Client: The target is an acetyltransferase from Clostridium: MAEIKEGNHKFYIGADEDNIKAVVTYMDSGENNIILDHTFVSPELRGKNIGQQLVKRVVDFARQHNKKIIPQCWFAEEEFVSHKEYEDVWFK

The starting nanobody, with residues numbered sequentially, is: QVQLQESGGGLVQAGGSLRLSCAASGSDFELIVVDWDRQAPGKQRELVATIEYFGETRYADSVKGRFTISRDNAKNTVYLQMNSLKPEDTAVYYCNALVLSSSNKFEPYWGQGTQVTVSS

Predicted starting complex, target first:
Amino acid sequence: MAEIKEGNHKFYIGADEDNIKAVVTYMDSGENNIILDHTFVSPELRGKNIGQQLVKRVVDFARQHNKKIIPQCWFAEEEFVSHKEYEDVWFK
Amino acid sequence: QVQLQESGGGLVQAGGSLRLSCAASGSDFELIVVDWDRQAPGKQRELVATIEYFGETRYADSVKGRFTISRDNAKNTVYLQMNSLKPEDTAVYYCNALVLSSSNKFEPYWGQGTQVTVSS
């Protein structure tokens, strides 16, 4: 199982921030929200639920820091729609 | 540093066409994911189309068959061809991108938006 690492306004899979194979990025939106703005998974990692794991990692981060998430990428929006357990951090 | 600049918006009659451009400028970068979003007055911002580095595209159901996203890597420009426009397509259109720098860092960038107005 690939280890998700924390970077500057991102979570990623890869040896380090200079060798990323999959990534989710976010931006601060005021004091209490973050915008989940992009996900990218290299073709070699597709079909292994990596994107889902990255979104969950952002959800865990938001819970830990009392933030809400504005999903502004297609993949993340679909994950929030399909996961009732993410409602606690979903900024609608 | 990367900058995104949208252009090509304007006023058009229903049934007409516009082509939006999102030009990226800077040194030693690649556009990895580029999205077009739109926001109409009083409505939530919605995703319209996306194109990935390897060419995979996706569209909102409301624009499928009418809009086409494409990219010109030589010009670092992504286009949104909008055909068969409807008054419901009236909005500010934004591009945003996940960029890979020459140092292999992924960074998000956002454009300022361009107004599209479709008259009935």
């Amino acid at each position: 199982m690939a280890e998700i690492k924390e970077g500057n306004h991102k979570f990623y899979i890869g040896a380090d921030e200079d060798n990323i194979k999959a990534v989710v990025t976010y931006m601060d939106s005021g004091e209490n929200n973050i915008i989940l703005d992009h996900t990218f998974v290299s073709p070699e990692l597709r079909g292994k639920n990596i994107g889902q794991q990255l979104v969950k990692r952002v959800v865990d981060f938001a819970r830990q820091h009392n933030k809400k998430i504005i999903p502004q990428c297609w993949f993340a929006e679909e994950e929030f729609v399909s996961h009732k357990e993410y409602e606690d951090v979903w900024f609608k | 540093q990367v900058q995104l600049q949208e252009s090509g918006g304007g006023l058009v009659q229903a049934g007409g066409s516009l082509r939006l451009s999102c030009a990226a400028s800077g040194s030693d970068f690649e556009l990895i994911v580029v999205d077009w979003d739109r926001q109409a007055p009083g409505k939530q911002r919605e995703l319209v189309a996306t194109i990935e580095y390897f060419g995979e595209t996706r569209y909102a159901d409301s624009v499928k068959g009418r809009f086409t996203i494409s990219r010109d890597n030589a010009k670092n420009t992504v286009y949104l061809q909008m055909n068969s426009l409807k008054p419901e397509d009236t909005a500010v259109y934004y591009c945003n991108a996940l960029v890979l720098s020459s140092s292999n860092k992924f960074e998000p960038y956002w454009g300022q938006g361009t107004q599209v107005t479709v008259s009935s």

Consultant: All structures and binding changes here are computational predictions, not observations.

Client: Does the nanobody bind better with T to I at position 50?

Consultant: No, it is predicted to bind worse. In the parent, T50 in CDR2 rests against the target's W74. Isoleucine adds bulk and removes a hydroxyl, which may suit that spot poorly, but the variant has no reliable pose to confirm it.

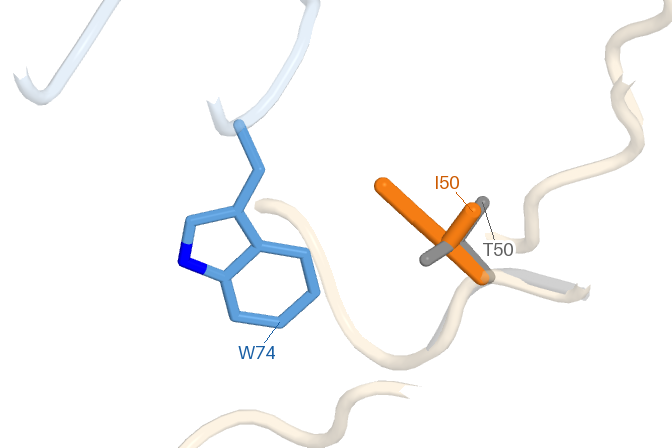
T to I at position 50, overlaid on the parent's pose, with the old side chain gray, the new one orange and target W74 blue. Each close-up shows one of several predicted models, with close polar atoms joined by dashes; only those that persist from model to model count as bonds in the text.

Client: N to S at position 96 with P to N at position 108: good idea or bad idea?

Consultant: Neither, really. Predicted binding holds steady, and the parent stays. Its N96 hydrogen-bonds to target H38, and its P108 lies against target T25. Where the two replacements sit is uncertain.

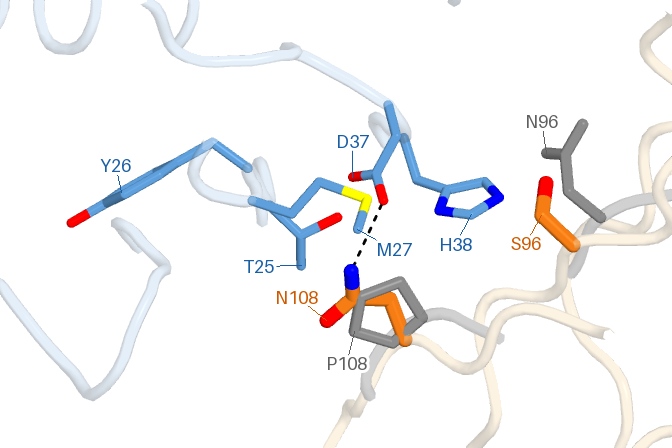
N to S at position 96 and P to N at position 108, near target T25, D37 and H38.

Client: I'm tempted to drop A to Y at position 97 with N to S at position 104. Would I miss a better binder?

Consultant: No, drop it; predicted binding declines. In the parent's CDR3, A97 grazes target H38, while N104 hydrogen-bonds to the backbone of target D18. Tyrosine may be too large, or serine too short, but with no dependable pose and two mutations together, the cause stays open.

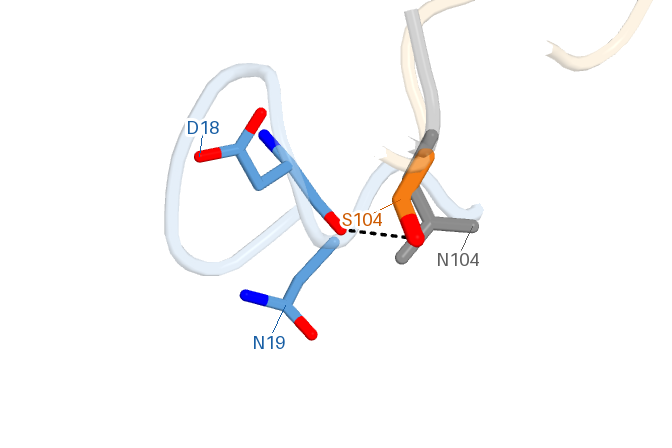
N to S at position 104, beside target D18 and N19.

Client: Suppose someone swaps I to L at position 32 and L to D at position 98. Is that an upgrade?

Consultant: No, a predicted downgrade. The parent's I32 contacts target F40, and its L98 meets target H38 through packing and a backbone hydrogen bond. The variant cannot be placed confidently. Burying a charge in place of leucine could be costly, though neither mutation is isolated.

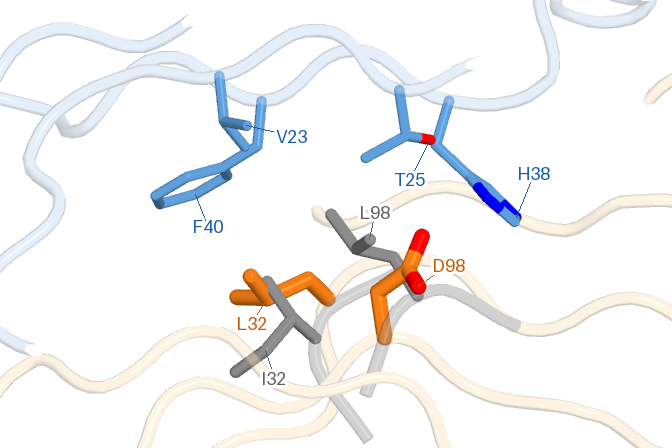
I to L at position 32 and L to D at position 98, near target H38 and F40.

Client: Is V to I at position 33 with N to G at position 104 harmful or helpful?

Consultant: Neither, by prediction, so the parent stays. Binder residue 33 presses against target H38 either way, while glycine gives up the hydrogen bond to target D18. Among other shifts, binder K105 loses its salt bridge to D18 and binder E107 gains one to target K10, so the changes may cancel.

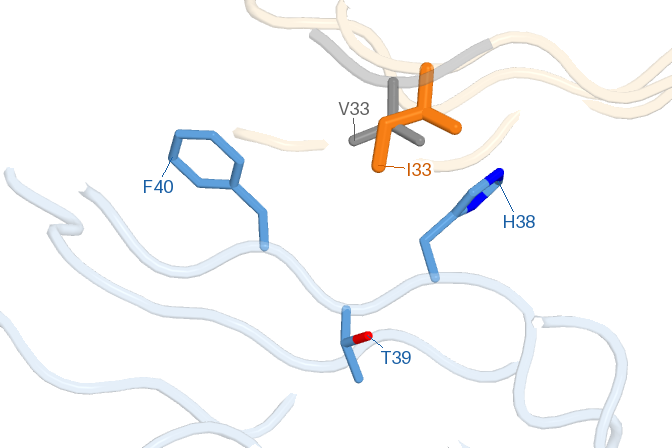
V to I at position 33, beside target H38, T39 and F40.

Client: Tell me whether L to V at position 100 with K to R at position 105 gains or loses affinity.

Consultant: It gains predicted affinity and becomes the parent. Binder residue 100 has no steady target contact in either form. K105 pairs with target D18, whereas R105 forms salt bridges with both E17 and D18, despite the target's positive K10 nearby. Binder E107 also pairs with K10, and binder N104 gains a backbone hydrogen bond with target I20. Arginine's broad charged group plausibly suits this acidic loop, but the credit belongs to the pair.

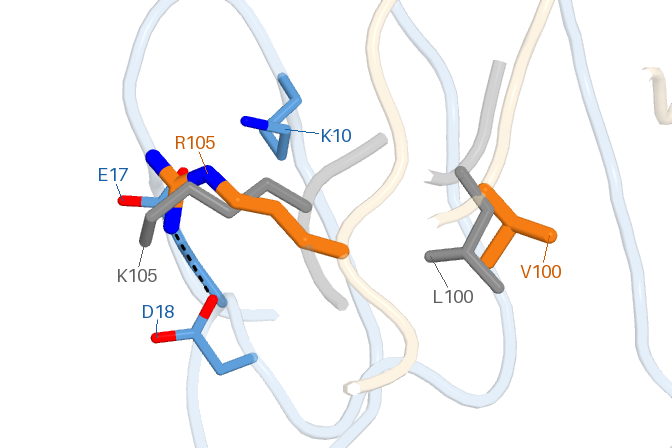
L to V at position 100 and K to R at position 105, with target K10, E17 and D18.

Client: Does it bind better with S to W at position 103 and N to W at position 104?

Consultant: No, far worse in the prediction. The parent's S103 only brushes target D18 and N19, while its N104 lies against N19 and bonds to the backbone of target I20. Two tryptophans may crowd this edge, although no trustworthy pose emerges.

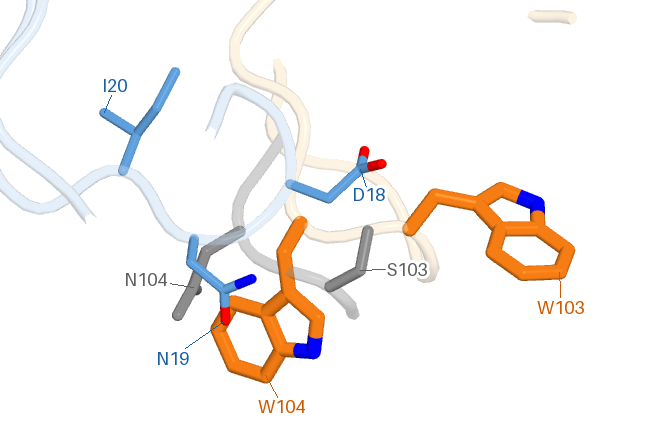
S to W at position 103 and N to W at position 104, overlaid on the parent's pose near target D18, N19 and I20.

Client: F to Q at position 106: good idea or bad?

Consultant: Bad idea; predicted binding drops. Binder F106 nestles against the target's I20, V23 and F40, a hydrophobic patch. Polar glutamine probably cannot replace that ring, though its placement is unresolved.

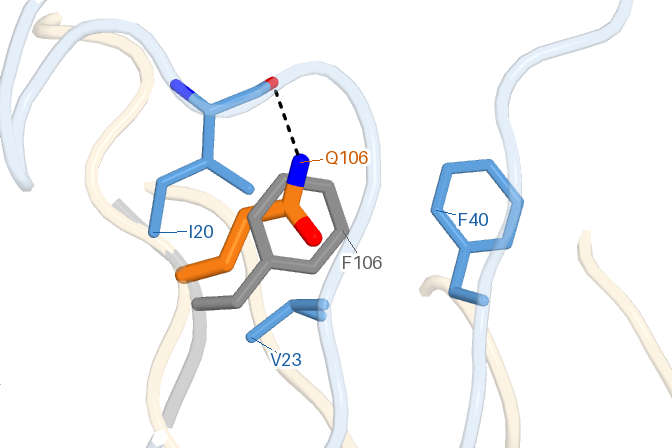
F to Q at position 106, with target I20, V23 and F40.

Client: If I drop D to E at position 35, do I miss a better binder?

Consultant: No, computed binding declines. Both acids make only glancing contact with target D37, H38 and Q72. The charge is unchanged, and the contacts don't explain the cost of the extra length.

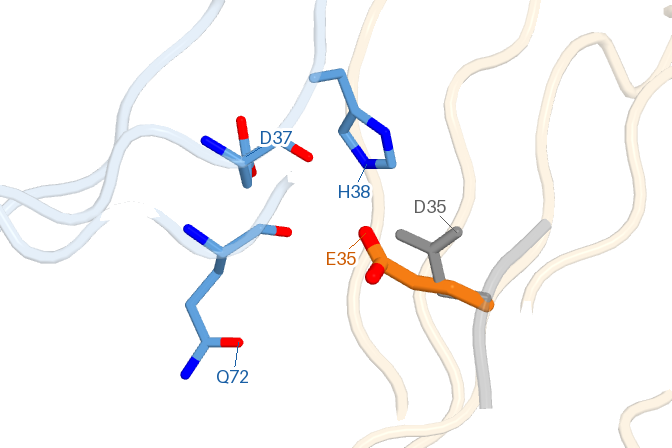
D to E at position 35, near target D37, H38 and Q72.

Client: Would P to L at position 108 be an upgrade?

Consultant: No, a modelled downgrade. Proline lies against target T25, while leucine leans on the target's charged D37, an unlikely partner for a greasy side chain. Binder D35 gains a hydrogen bond to target H38, but CDR3 loses its backbone bond to target I20 and its salt bridges to target E17 and K10. The larger residue may displace the loop.

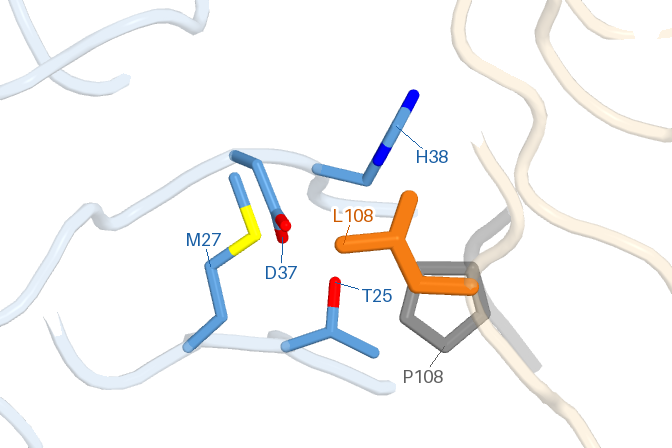
P to L at position 108, with target T25, M27, D37 and H38.

Client: Is P to S at position 108 harmful or helpful?

Consultant: Helpful, by a large predicted margin, and this becomes the parent. Serine keeps the contact with target T25 and adds hydrogen bonds to target D37 and H38, although binder W110 loses touch with D37. Binder D35 also bonds to H38, but it does so with leucine too, so serine's small size and its own bonds are the likelier explanation.

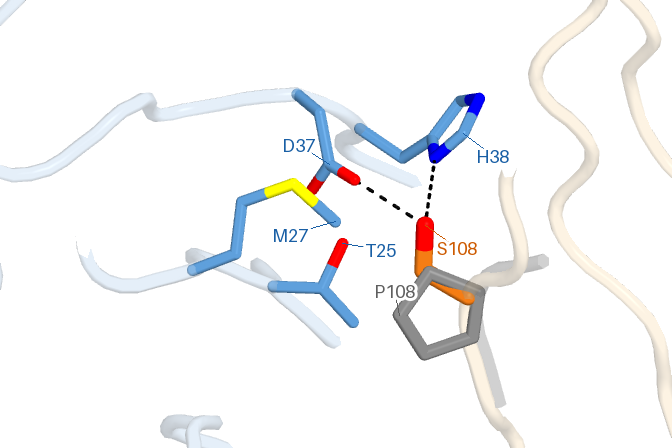
P to S at position 108, with target T25, M27, D37 and H38.

Client: Does L to S at position 98 gain or lose affinity?

Consultant: It loses a great deal of predicted affinity. The parent's L98 sits against target H38, and the serine variant has no reliable pose. Together with the aspartate trial, this suggests the position needs nonpolar bulk against the histidine ring.

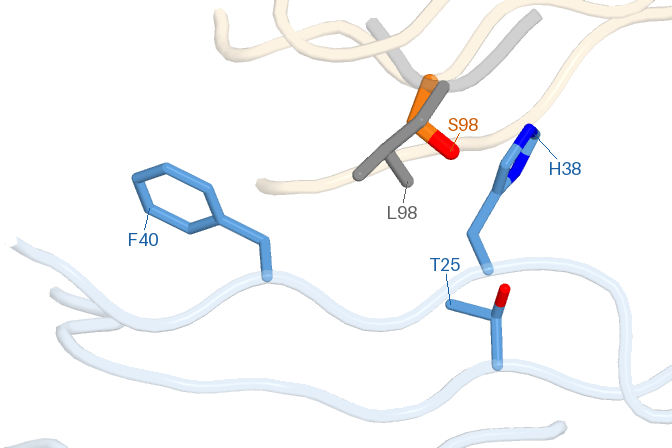
L to S at position 98, near target T25, H38 and F40.

Client: Is binding better with R to Y at position 58?

Consultant: No, it is predicted to be worse. R58 in CDR2 lies along target W74 and forms a salt bridge with target E78. Tyrosine keeps the W74 contact but has no charge, so the lost bridge is the likely cost.

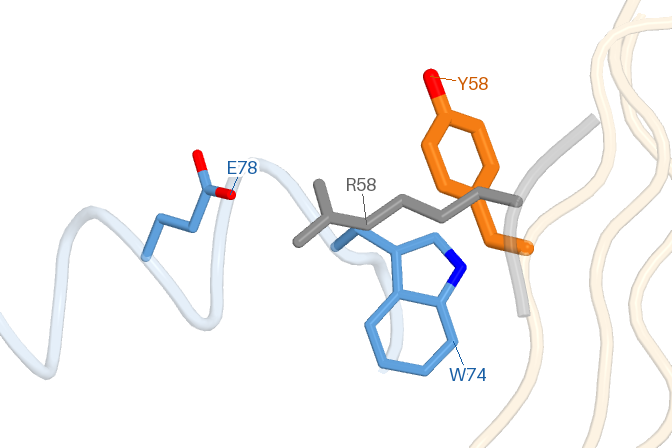
R to Y at position 58, beside target W74 and E78.

Client: V to L at position 100 with S to T at position 108: good idea or bad?

Consultant: Bad idea; predicted binding falls sharply. Binder residue 100 still has no steady target contact. T108 hydrogen-bonds to target T25 and merely touches target D37 and H38, losing serine's bonds to both. Binder N104 loses its backbone bond to target I20, and CDR2 contacts rearrange. Threonine's extra methyl may redirect the hydroxyl, but this trial cannot separate the two mutations.

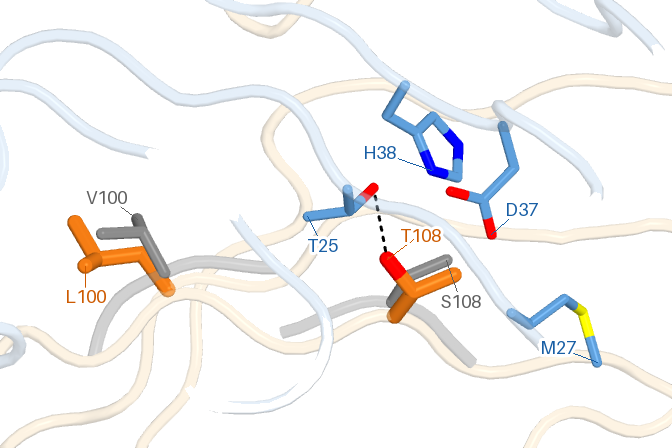
V to L at position 100 and S to T at position 108, with target T25, D37 and H38.

Client: I'm tempted to skip V to I at position 33 with N to G at position 104 on the current parent. Would I miss a better binder?

Consultant: Yes, keep it; it is predicted to bind better and becomes the parent. I33 still contacts target H38. G104 gives up packing against target N19 but retains the backbone bond to target I20, which needs no side chain. These contacts don't explain the gain. The same pair is neutral on the starting design, so its value seems to depend on the mutations adopted since.

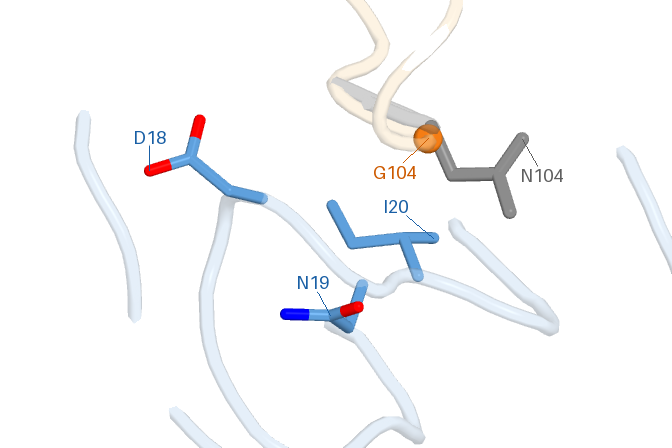
N to G at position 104, beside target D18, N19 and I20.

Client: Suppose someone swaps I to L at position 33. Is that an upgrade?

Consultant: No, a predicted downgrade. Both isomers rest against target H38, and binder S108 even gains contact with target T25, so the contacts give no clear reason. Branching near the backbone, shared by valine and isoleucine, may fit better.

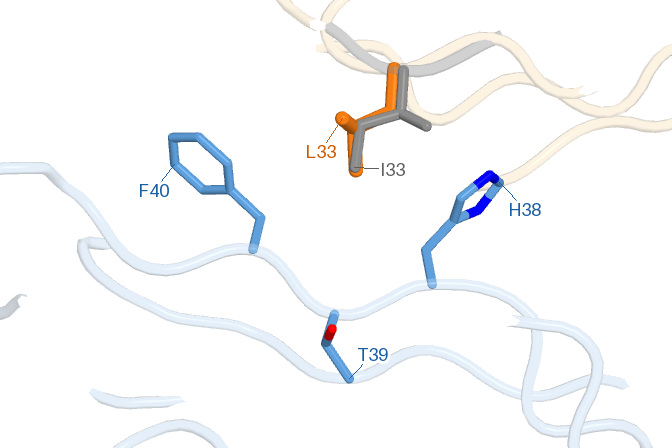
I to L at position 33, beside target H38, T39 and F40.

Client: Which design comes out best overall?

Consultant: The best predicted binder is: QVQLQESGGGLVQAGGSLRLSCAASGSDFELIIVDWDRQAPGKQRELVATIEYFGETRYADSVKGRFTISRDNAKNTVYLQMNSLKPEDTAVYYCNALVVSSSGRFESYWGQGTQVTVSS

It carries V to I at position 33, L to V at position 100, N to G at position 104, K to R at position 105 and P to S at position 108. It is predicted to bind far better than the start, with a confidently modelled interface.

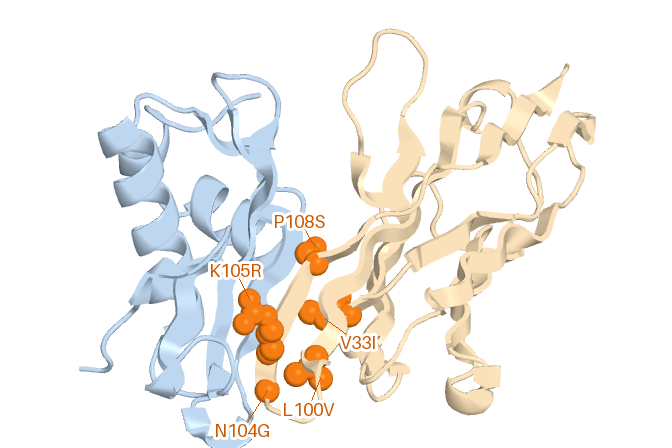
The final complex, with the target pale blue, the binder pale orange and the mutated side chains as orange spheres.

Client: So what does this target want from a binder?

Consultant: The predictions favor surrounding target H38 with nonpolar packing from binder I33 and L98, plus hydrogen bonds from binder D35 and a small S108, which also reaches target D37. The target's hydrophobic I20, V23 and F40 take an aromatic at binder position 106, with binder I32 also against F40. Charges pair around these: binder R58 with target E78, binder R105 with the acidic loop at target D18, and binder E107 with target K10. At binder position 104, glycine suffices for the backbone bond to target I20.

On the binder, the predictions disfavor polar replacements at 98 and 106, leucine at 33 or 108, glutamate at 35, isoleucine at 50 and tyrosine at 58. Threonine at 108 and tryptophans at 103 and 104 also look unfavorable, though that evidence comes only from paired mutations.